# Antibody Fv swaps against UDP-2-acetamido-2,6-dideoxy-beta-L-talose 4-dehydrogenase

Target, bacterial UDP-2-acetamido-2,6-dideoxy-beta-L-talose 4-dehydrogenase: MYSTYLSYLPSTDFSYPLLMNVDDRGSFTEFIKTPDRGQVSVNISKPGITKGNHWHHTKNEKFLVVSGKGVIRFRHVNDDEIIEYYVSGDKLEVVDIPVGYTHNIENLGDTDMVTIMWVNEMFDPNQPDTYFLEV

Starting Fv (heavy chain H: and light chain L:, each numbered sequentially): VH: QVQLKESGPGLVAPSQSLSITCTVSGFSLSNYKVNWVRQPPEKGLEWLGMIYSDGGTRYNSALKSRLSITKDNSKSQVFLKMNSLQTDDTARYYCAMGLGRRPFAYWGQGTLVTVSA VL: NIMMTQSPSSLAVSAGEKVTMSCKSSQSLQTNNPWAIPLAWYQQKPGQSPKLLIYWASNRASGVPDRFTGSGSGTDFTLTINSVQTEDLAVYYCHQFRRLSTFGGGTKLEIK

Backbone model:
């Protein structure tokens, strides 16, 4: 009944701010969190920034670059072969990152790169499933 | 503007270790990756390895057992260590970085290291 | 590892002549995107550090004269200098940056 609930709010309650995690590399902002359909976040990377170098036991992810140009790199934690997808906002392409793959994303453009990130599980600060490993 | 400068020991005896420092300015090491490249006299360029902004490293597979790249973000310094030097490790050692679309757009002047008894 | 082979190892030409030099990779540098061919060319003049000339196979770096042209795809790449100048005396290196980094052996250009 969420859609019906919104219709009963005052017009001043139709928006809400998000907690942006901003630093000198850009930002990461959680947008939608669900118990059974995952979490969607917005990542902004400044030119030349690489983020990631981590993997998960149970989390799989989808990356969608919607503005800018970049590369998504990953490899299985037990393997040396690097898989790369070059992506841009000019041709929207979802990149699936399976469990057990360490991955990173690099902004290869001269402008901010905007990436929509989905993960199948919400972040649980009491049981984080994120392990550092360089690609 | 972006600058990189290497400093090293000049002369090193065989079987000893090499330590070279790359001092950077105009950007933050906490945000950008840095590469090491060497060039033996009258020979070509050889990539040695790199360090990511988060401290992760990758190495030339032929040299991996002898190489270590580290950094100190607060001092704007990247360090190359190479063990078990031989005379064919004599080279000019460069640090270099890309920016945005451009791979290795910025290079230091290089520092000559001679391995000789 | 991706090996890079350059040819010729050296050549000499007169000023004003057209020069082509070849770079071949042991594996395709073609990616899932046509704009993203991770190959670069560098110029190294005597006594100097390398200077980026061409990136992503065909894009000239800032300040590089338009007489320098990069081309190719897959495993075969070419650097062309349409009208060689005396200041183009250098060694030219190709560089793949798809998987780690590998340089070619270089092509030395001399001006007669």
């Amino acid at each position: 009944m969420y859609s019906t609930y919104l219709s009963y709010l005052p017009s001043t309650d139709f928006s809400y701010p998000l907690l942006m995690n901003v630093d000198d590399r850009g930002s990461f902002t959680e947008f939608i969190k669900t118990p059974d359909r995952g979490q969607v976040s917005v990542n902004i990377s400044k030119p030349g920034i690489t983020k990631g170098n981590h993997w998960h036991h149970t989390k799989n992810e989808k990356f969608l670059v919607v503005s800018g140009k970049g590369v998504i790199r990953f490899r299985h934690v037990n393997d040396d072969e690097i898989i790369e997808y070059y992506v841009s906002g000019d041709k929207l392409e979802v990149v699936d990152i399976p469990v057990g793959y360490t991955h990173n994303i690099e902004n290869l453009g001269d402008t901010d790169m905007v990436t929509i990130m989905w993960v199948n599980e919400m972040f649980d600060p009491n049981q984080p499933d994120t392990y550092f490993l360089e690609v | 503007q972006v600058q990189l400068k290497e400093s090293g020991p000049g002369l090193v005896a065989p079987s000893q270790s090499l330590s070279i420092t790359c001092t950077v300015s105009g950007f933050s090491l906490s945000n950008y990756k840095v590469n090491w490249v060497r060039q033996p006299p009258e020979k070509g360029l050889e990539w040695l390895g790199m360090i990511y902004s988060d401290g992760g490293t990758r190495y030339n597979s032929a040299l991996k057992s002898r190489l270590s790249i580290t950094k100190d973000n607060s001092k704007s310094q990247v360090f190359l260590k190479m063990n078990s030097l031989q005379t064919d490790d004599t080279a000019r050692y460069y640090c270099a970085m890309g920016l945005g679309r451009r791979p290795f757009a910025y290079w230091g002047q290089g520092t000559l290291v001679t391995v000789s008894a | 590892n991706i090996m890079m082979t350059q040819s010729p190892s050296s050549l000499a030409v007169s000023a004003g002549e057209k020069v082509t030099m070849s770079c071949k990779s042991s594996q395709s540098l073609q990616t899932n995107n046509p704009w993203a061919i991770p190959l670069a060319w560098y110029q190294q003049k005597p006594g100097q550090s390398p200077k980026l000339l061409i990136y992503w196979a065909s894009n000239r770096a800032s300040g590089v004269p338009d007489r320098f042209t990069g081309s190719g795809s897959g495993t075969d790449f070419t650097l062309t200098i349409n009208s060689v100048q005396t200041e183009d005396l250098a060694v030219y290196y190709c560089h793949q940056f798809r998987r780690l980094s590998t340089f070619g052996g270089g092509t030395k250009l001399e001006i007669k």

All structures and outcomes here came from computational prediction, not measurement, and real binding may differ.

## Step 1: L:p.Trp56Leu

With leucine in place of L:Trp56 in CDR-L2, the design ranked far lower than the start. The indole had rested against target Tyr86 and Leu108, and the variant could not be placed reliably. Leucine is also hydrophobic, but probably lacked the broad, flat surface needed to span both residues.

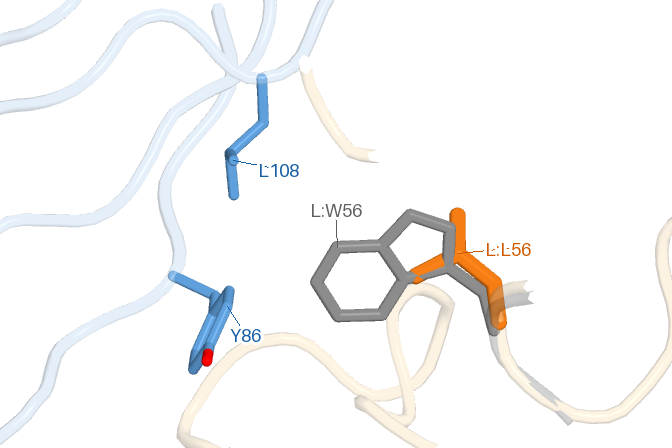
L:p.Trp56Leu laid onto the earlier pose, with the old side chain in gray, the new one in orange, and target Tyr86 and Leu108 in blue. Dashes in these pictures mark polar contacts in a single prediction; the text counts only contacts that most of the models share.

## Step 2: H:p.Tyr52Gly/L:p.Thr31Leu

Glycine at H:52 in CDR-H2, together with leucine at L:31 in CDR-L1, ranked far lower than the start. H:Tyr52 had lain against target Thr50 and L:Thr31 against target Tyr86; afterwards, no dependable binding mode emerged. Glycine may have left a gap or loosened its loop, or leucine may have crowded Tyr86, but the two effects could not be separated.

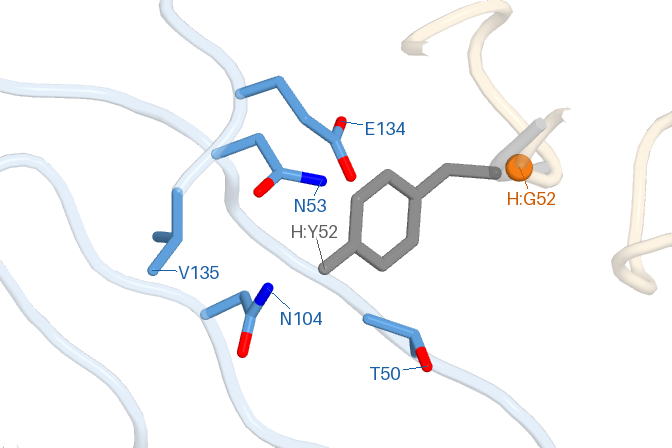
H:p.Tyr52Gly with target Thr50, Asn53, Asn104, Glu134 and Val135.

## Step 3: H:p.Arg58Phe

Swapping H:Arg58 in CDR-H2 for phenylalanine ranked much lower. Although close to target Arg75, the arginine had formed a salt bridge with target Glu134, and had both touched Val135 and hydrogen-bonded to its backbone. The variant's placement was uncertain. A phenyl ring can make neither polar interaction, which likely outweighed any relief of charge repulsion.

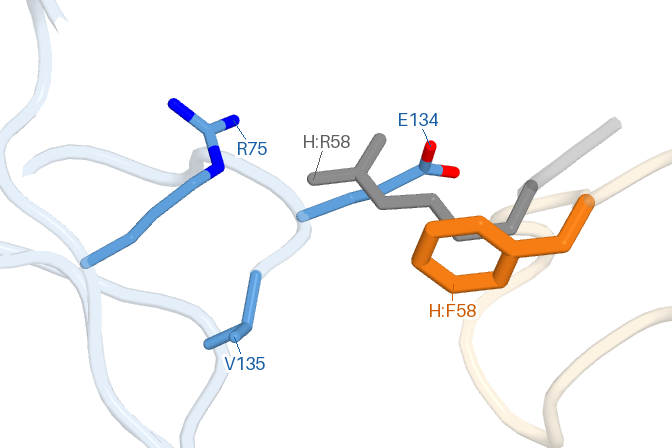
H:p.Arg58Phe beside target Arg75, Glu134 and Val135.

## Step 4: L:p.Ala36Tyr

The variant with tyrosine replacing L:Ala36 in CDR-L1 ranked far lower than the start. The alanine methyl had sat against target Tyr86, a ring already surrounded by light-chain residues. No trustworthy complex was predicted with tyrosine, plausibly because this snug corner had no room for another ring.

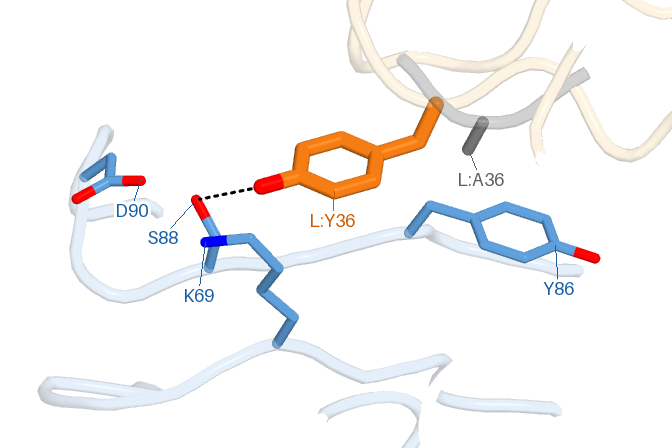
L:p.Ala36Tyr near target Lys69, Tyr86, Ser88 and Asp90.

## Step 5: H:p.Gly100Met

Methionine at H:100 in CDR-H3 ranked far lower than the original glycine. The glycine had grazed target Gly48 and the stretch from Asn107 to Asp110, whereas the variant had no well-defined position. The loop probably ran too close to the target to accommodate a long side chain.

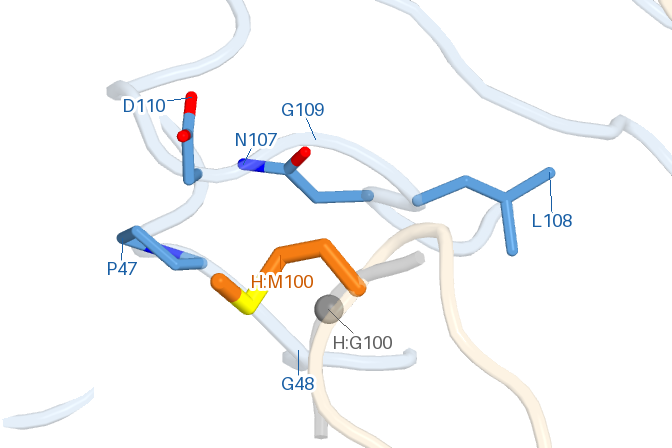
H:p.Gly100Met with target Pro47, Gly48 and Asn107 through Asp110.

## Step 6: H:p.Gly56Asn

When H:Gly56 in CDR-H2 became asparagine, the design ranked lower, leaving the start as the running best. Glycine had only brushed target Phe132 and Glu134, and the new complex was too uncertain to interpret. Such light contacts explained little, though the turn may have depended on glycine's backbone freedom.

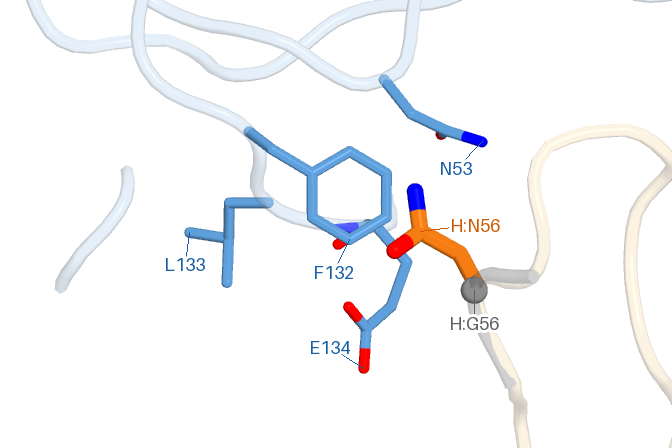
H:p.Gly56Asn laid onto the earlier pose, near target Asn53, Phe132, Leu133 and Glu134.

## Step 7: H:p.Tyr52Leu

Leucine at H:52 ranked higher than tyrosine, and this design became the running best. The packing against target Thr50 gave way to a faint contact with Glu134. Nearby, H:Asp54 lost its contact with target Phe132 and lay close to the like-charged Glu134. In CDR-H3, H:Arg101 gained packing against target Lys69 and a backbone hydrogen bond to Asp110. Since leucine itself touched so little, the benefit may have come from how the surrounding loops settled.

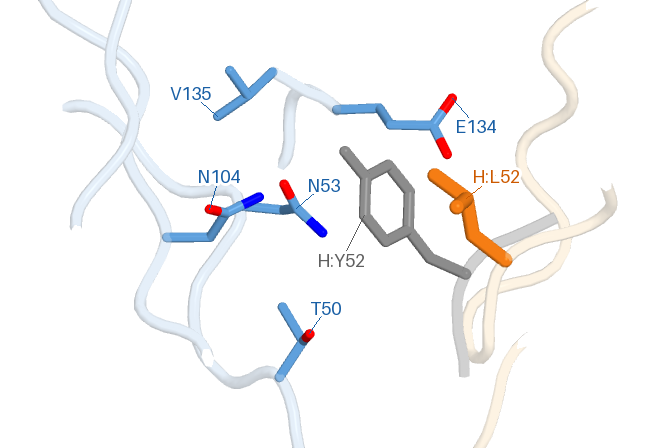
H:p.Tyr52Leu with target Thr50, Asn53, Asn104, Glu134 and Val135.

## Step 8: H:p.Asn31Asp

Changing H:Asn31 in CDR-H1 to aspartate ranked lower than the running best. Asparagine had hydrogen-bonded to target Asp24 and leaned on Arg25 and Ile49, while aspartate merely skimmed Arg25. H:Asp54 also lost its hydrogen bond to target Asn53, and L:Arg99 its packing and salt bridge with target Glu84. The likely cause was the exchange of a hydrogen-bond donor for a negative charge facing Asp24.

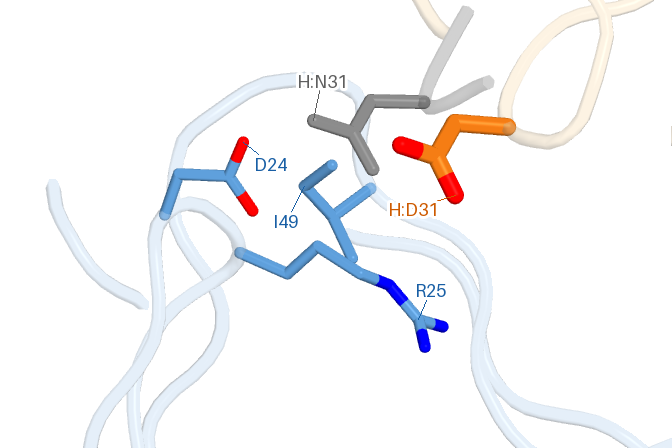
H:p.Asn31Asp beside target Asp24, Arg25 and Ile49.

## Step 9: L:p.Arg98Lys/L:p.Arg99Tyr

A CDR-L3 carrying lysine at L:98 and tyrosine at L:99 ranked lower. Both arginines had formed salt bridges with target Glu84, and L:Arg99 had also lain against Ile82 and Glu84. Lysine made only glancing contact with target Glu84 and Tyr86. Tyrosine met target Arg73 and Ile82 and hydrogen-bonded to the Val135 backbone, while L:Asn32 gained a hydrogen bond to target Glu93. These additions apparently did not make up for the lost salt bridges, although neither swap was tested alone.

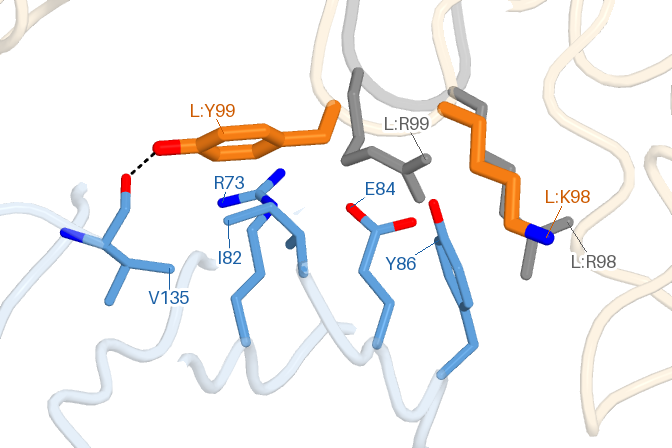
L:p.Arg98Lys/L:p.Arg99Tyr with target Arg73, Ile82, Glu84, Tyr86 and Val135.

## Step 10: H:p.Asp54Glu/H:p.Arg102Thr

Glutamate at H:54 in CDR-H2 and threonine at H:102 in CDR-H3 together ranked higher, and both were carried forward. H:Asp54 had hydrogen-bonded to target Asn53 while pressing against the negatively charged Glu134. The longer glutamate kept that bond and rested on Asn53 and Phe132 instead. H:Arg102 had hardly reached target Asp110, and threonine made no consistent contact. L:Trp35 also traded its contact with target Ser88 for one with Leu108. Better placement of the acid may have helped, but the gain could be assigned only to the pair.

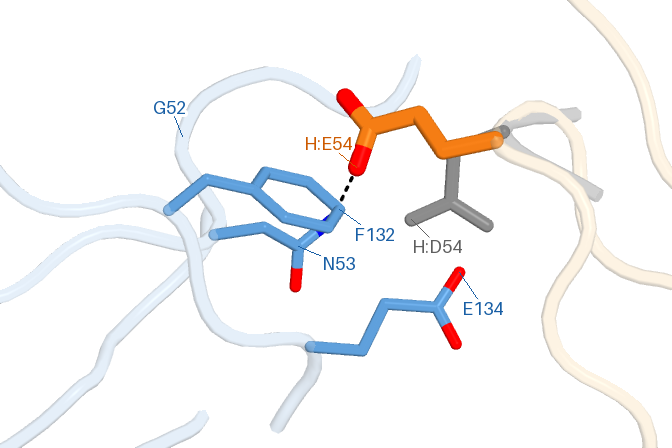
H:p.Asp54Glu near target Gly52, Asn53, Phe132 and Glu134.

## Step 11: H:p.Leu52Tyr

Returning H:52 to tyrosine ranked lower, so leucine stayed. Leucine had lightly touched target Glu134, whereas tyrosine found no lasting partner. Packing was also lost between H:Glu54 and target Asn53, and between L:Trp35 and target Leu108. As in step 7, this position seemed to act indirectly, with the larger ring perhaps hindering the fit elsewhere.

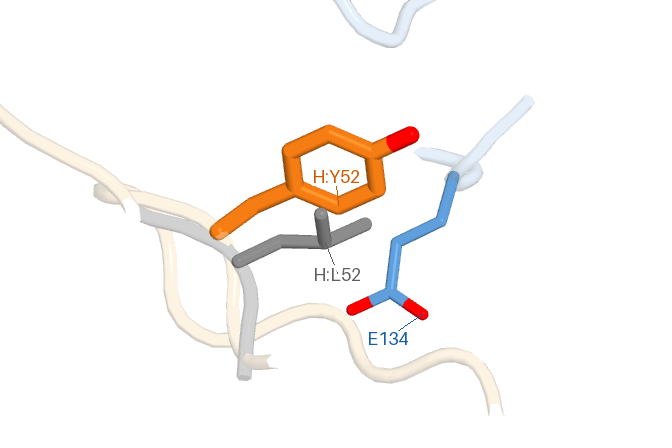
H:p.Leu52Tyr with target Glu134.

## Step 12: H:p.Arg101Ser

The design ranked higher with serine replacing H:Arg101 in CDR-H3, and became the running best. Arginine had stretched along target Leu108, Gly109 and Asp110, forming a salt bridge with the last. Serine kept the backbone-to-backbone hydrogen bond with Leu108 and the contact with Gly109, and hydrogen-bonded to Asp110 through both its backbone and its hydroxyl. A short polar side chain may have held this target loop more precisely than a long, flexible one.

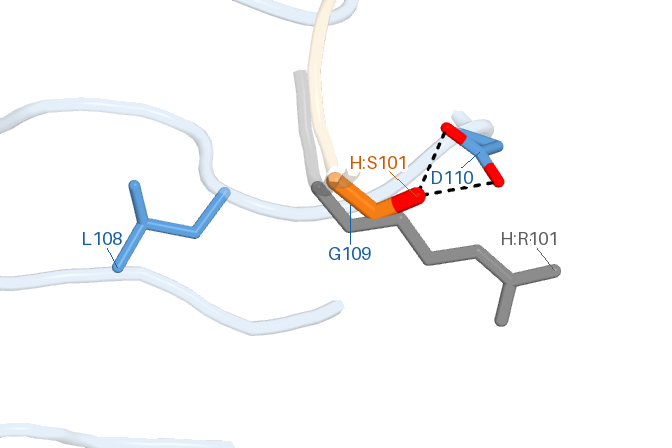
H:p.Arg101Ser beside target Leu108, Gly109 and Asp110.

## Step 13: H:p.Tyr32His/H:p.Glu54Asp

Histidine at H:32 in CDR-H1, combined with a return to aspartate at H:54, ranked far lower. H:Tyr32 had hydrogen-bonded to the backbone of target Pro47 and covered Gly48 and Ile49; histidine scarcely reached Pro47. Aspartate kept the bond to target Asn53 but lost Phe132, and either acid sat near Glu134. H:Lys33 no longer lay close to target Arg73, and L:Trp35 lost target Leu108. Both shorter side chains gave up contacts, so either could have contributed to the drop.

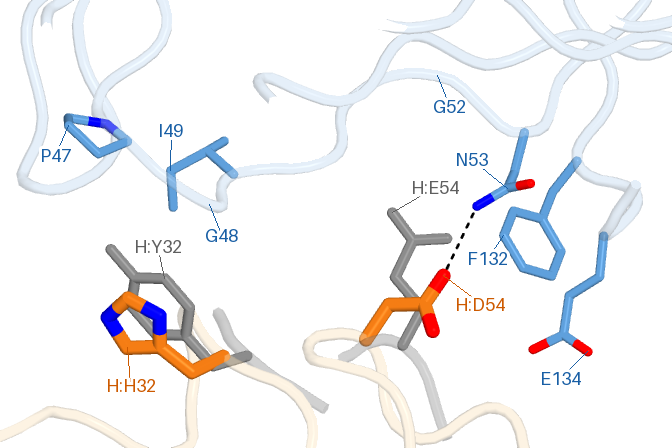
H:p.Tyr32His/H:p.Glu54Asp with target Pro47, Gly48, Ile49, Asn53, Phe132 and Glu134.

## Step 14: H:p.Gly100Ser

Serine at H:100 ranked lower than glycine and was not kept. Where glycine had skimmed target Pro47, Gly48 and Asn107 through Asp110, serine pressed on Pro47 and hydrogen-bonded to Asp110. H:Leu99 gained a backbone-to-backbone hydrogen bond with target Gly48, but H:Ser101 lost its backbone bond to Asp110. Taken with the methionine result, this suggested that even a small side chain disturbed the loop's fit, despite adding contacts.

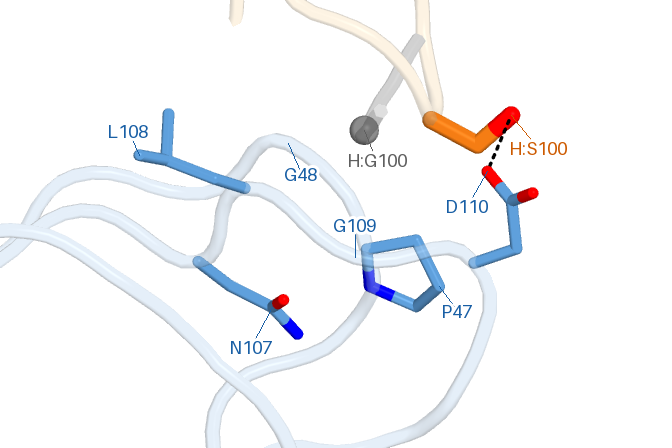
H:p.Gly100Ser with target Pro47, Gly48 and Asn107 through Asp110.

## H:p.Tyr52Leu/H:p.Asp54Glu/H:p.Arg101Ser/H:p.Arg102Thr

The design from step 12 was the overall best. It ranked far higher than the start and had a confidently predicted interface, with the light chain unchanged.

Final Fv: VH: QVQLKESGPGLVAPSQSLSITCTVSGFSLSNYKVNWVRQPPEKGLEWLGMILSEGGTRYNSALKSRLSITKDNSKSQVFLKMNSLQTDDTARYYCAMGLGSTPFAYWGQGTLVTVSA VL: NIMMTQSPSSLAVSAGEKVTMSCKSSQSLQTNNPWAIPLAWYQQKPGQSPKLLIYWASNRASGVPDRFTGSGSGTDFTLTINSVQTEDLAVYYCHQFRRLSTFGGGTKLEIK

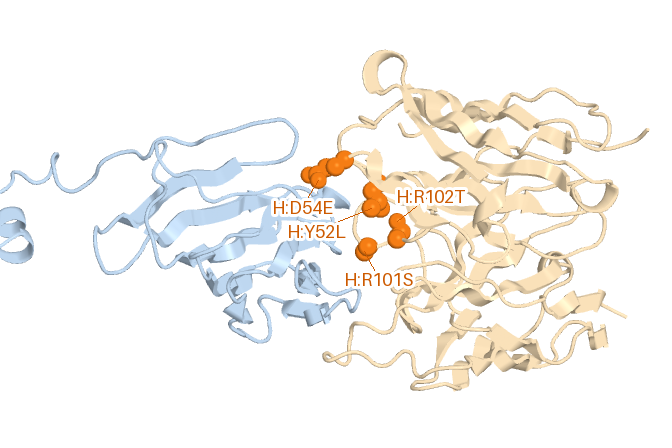
The whole final complex, with the target in pale blue, the binder in pale orange, and side chains that differ from the start as orange spheres.

## What this target wants from a binder

The predictions favored a light chain gathered around target Tyr86, with a broad aromatic at L:56, a small residue at L:36, and further packing from L:Thr31 and L:Trp35. L:Asn32 and L:Asn33 supplied hydrogen bonds to the Tyr86 backbone, and arginines at L:98 and L:99 faced target Glu84.

On the heavy chain, they favored a neutral amide at H:31 opposite target Asp24, leucine at H:52, and arginine at H:58 near target Glu134 and Val135. CDR-H3 did best with glycine at H:100 and a short hydrogen-bonding serine at H:101 against target Leu108 through Asp110. Tyrosine at H:32 and glutamate at H:54 reached target Pro47 and Asn53 respectively, but were tested only in paired swaps. The salt bridge from H:Lys33 to target Glu106 was never probed.

The predictions argued against adding side chains at H:Gly56 or H:Gly100, bulk at L:36, a smaller hydrophobe at L:56, an acid facing target Asp24, and an aromatic ring in place of H:Arg58.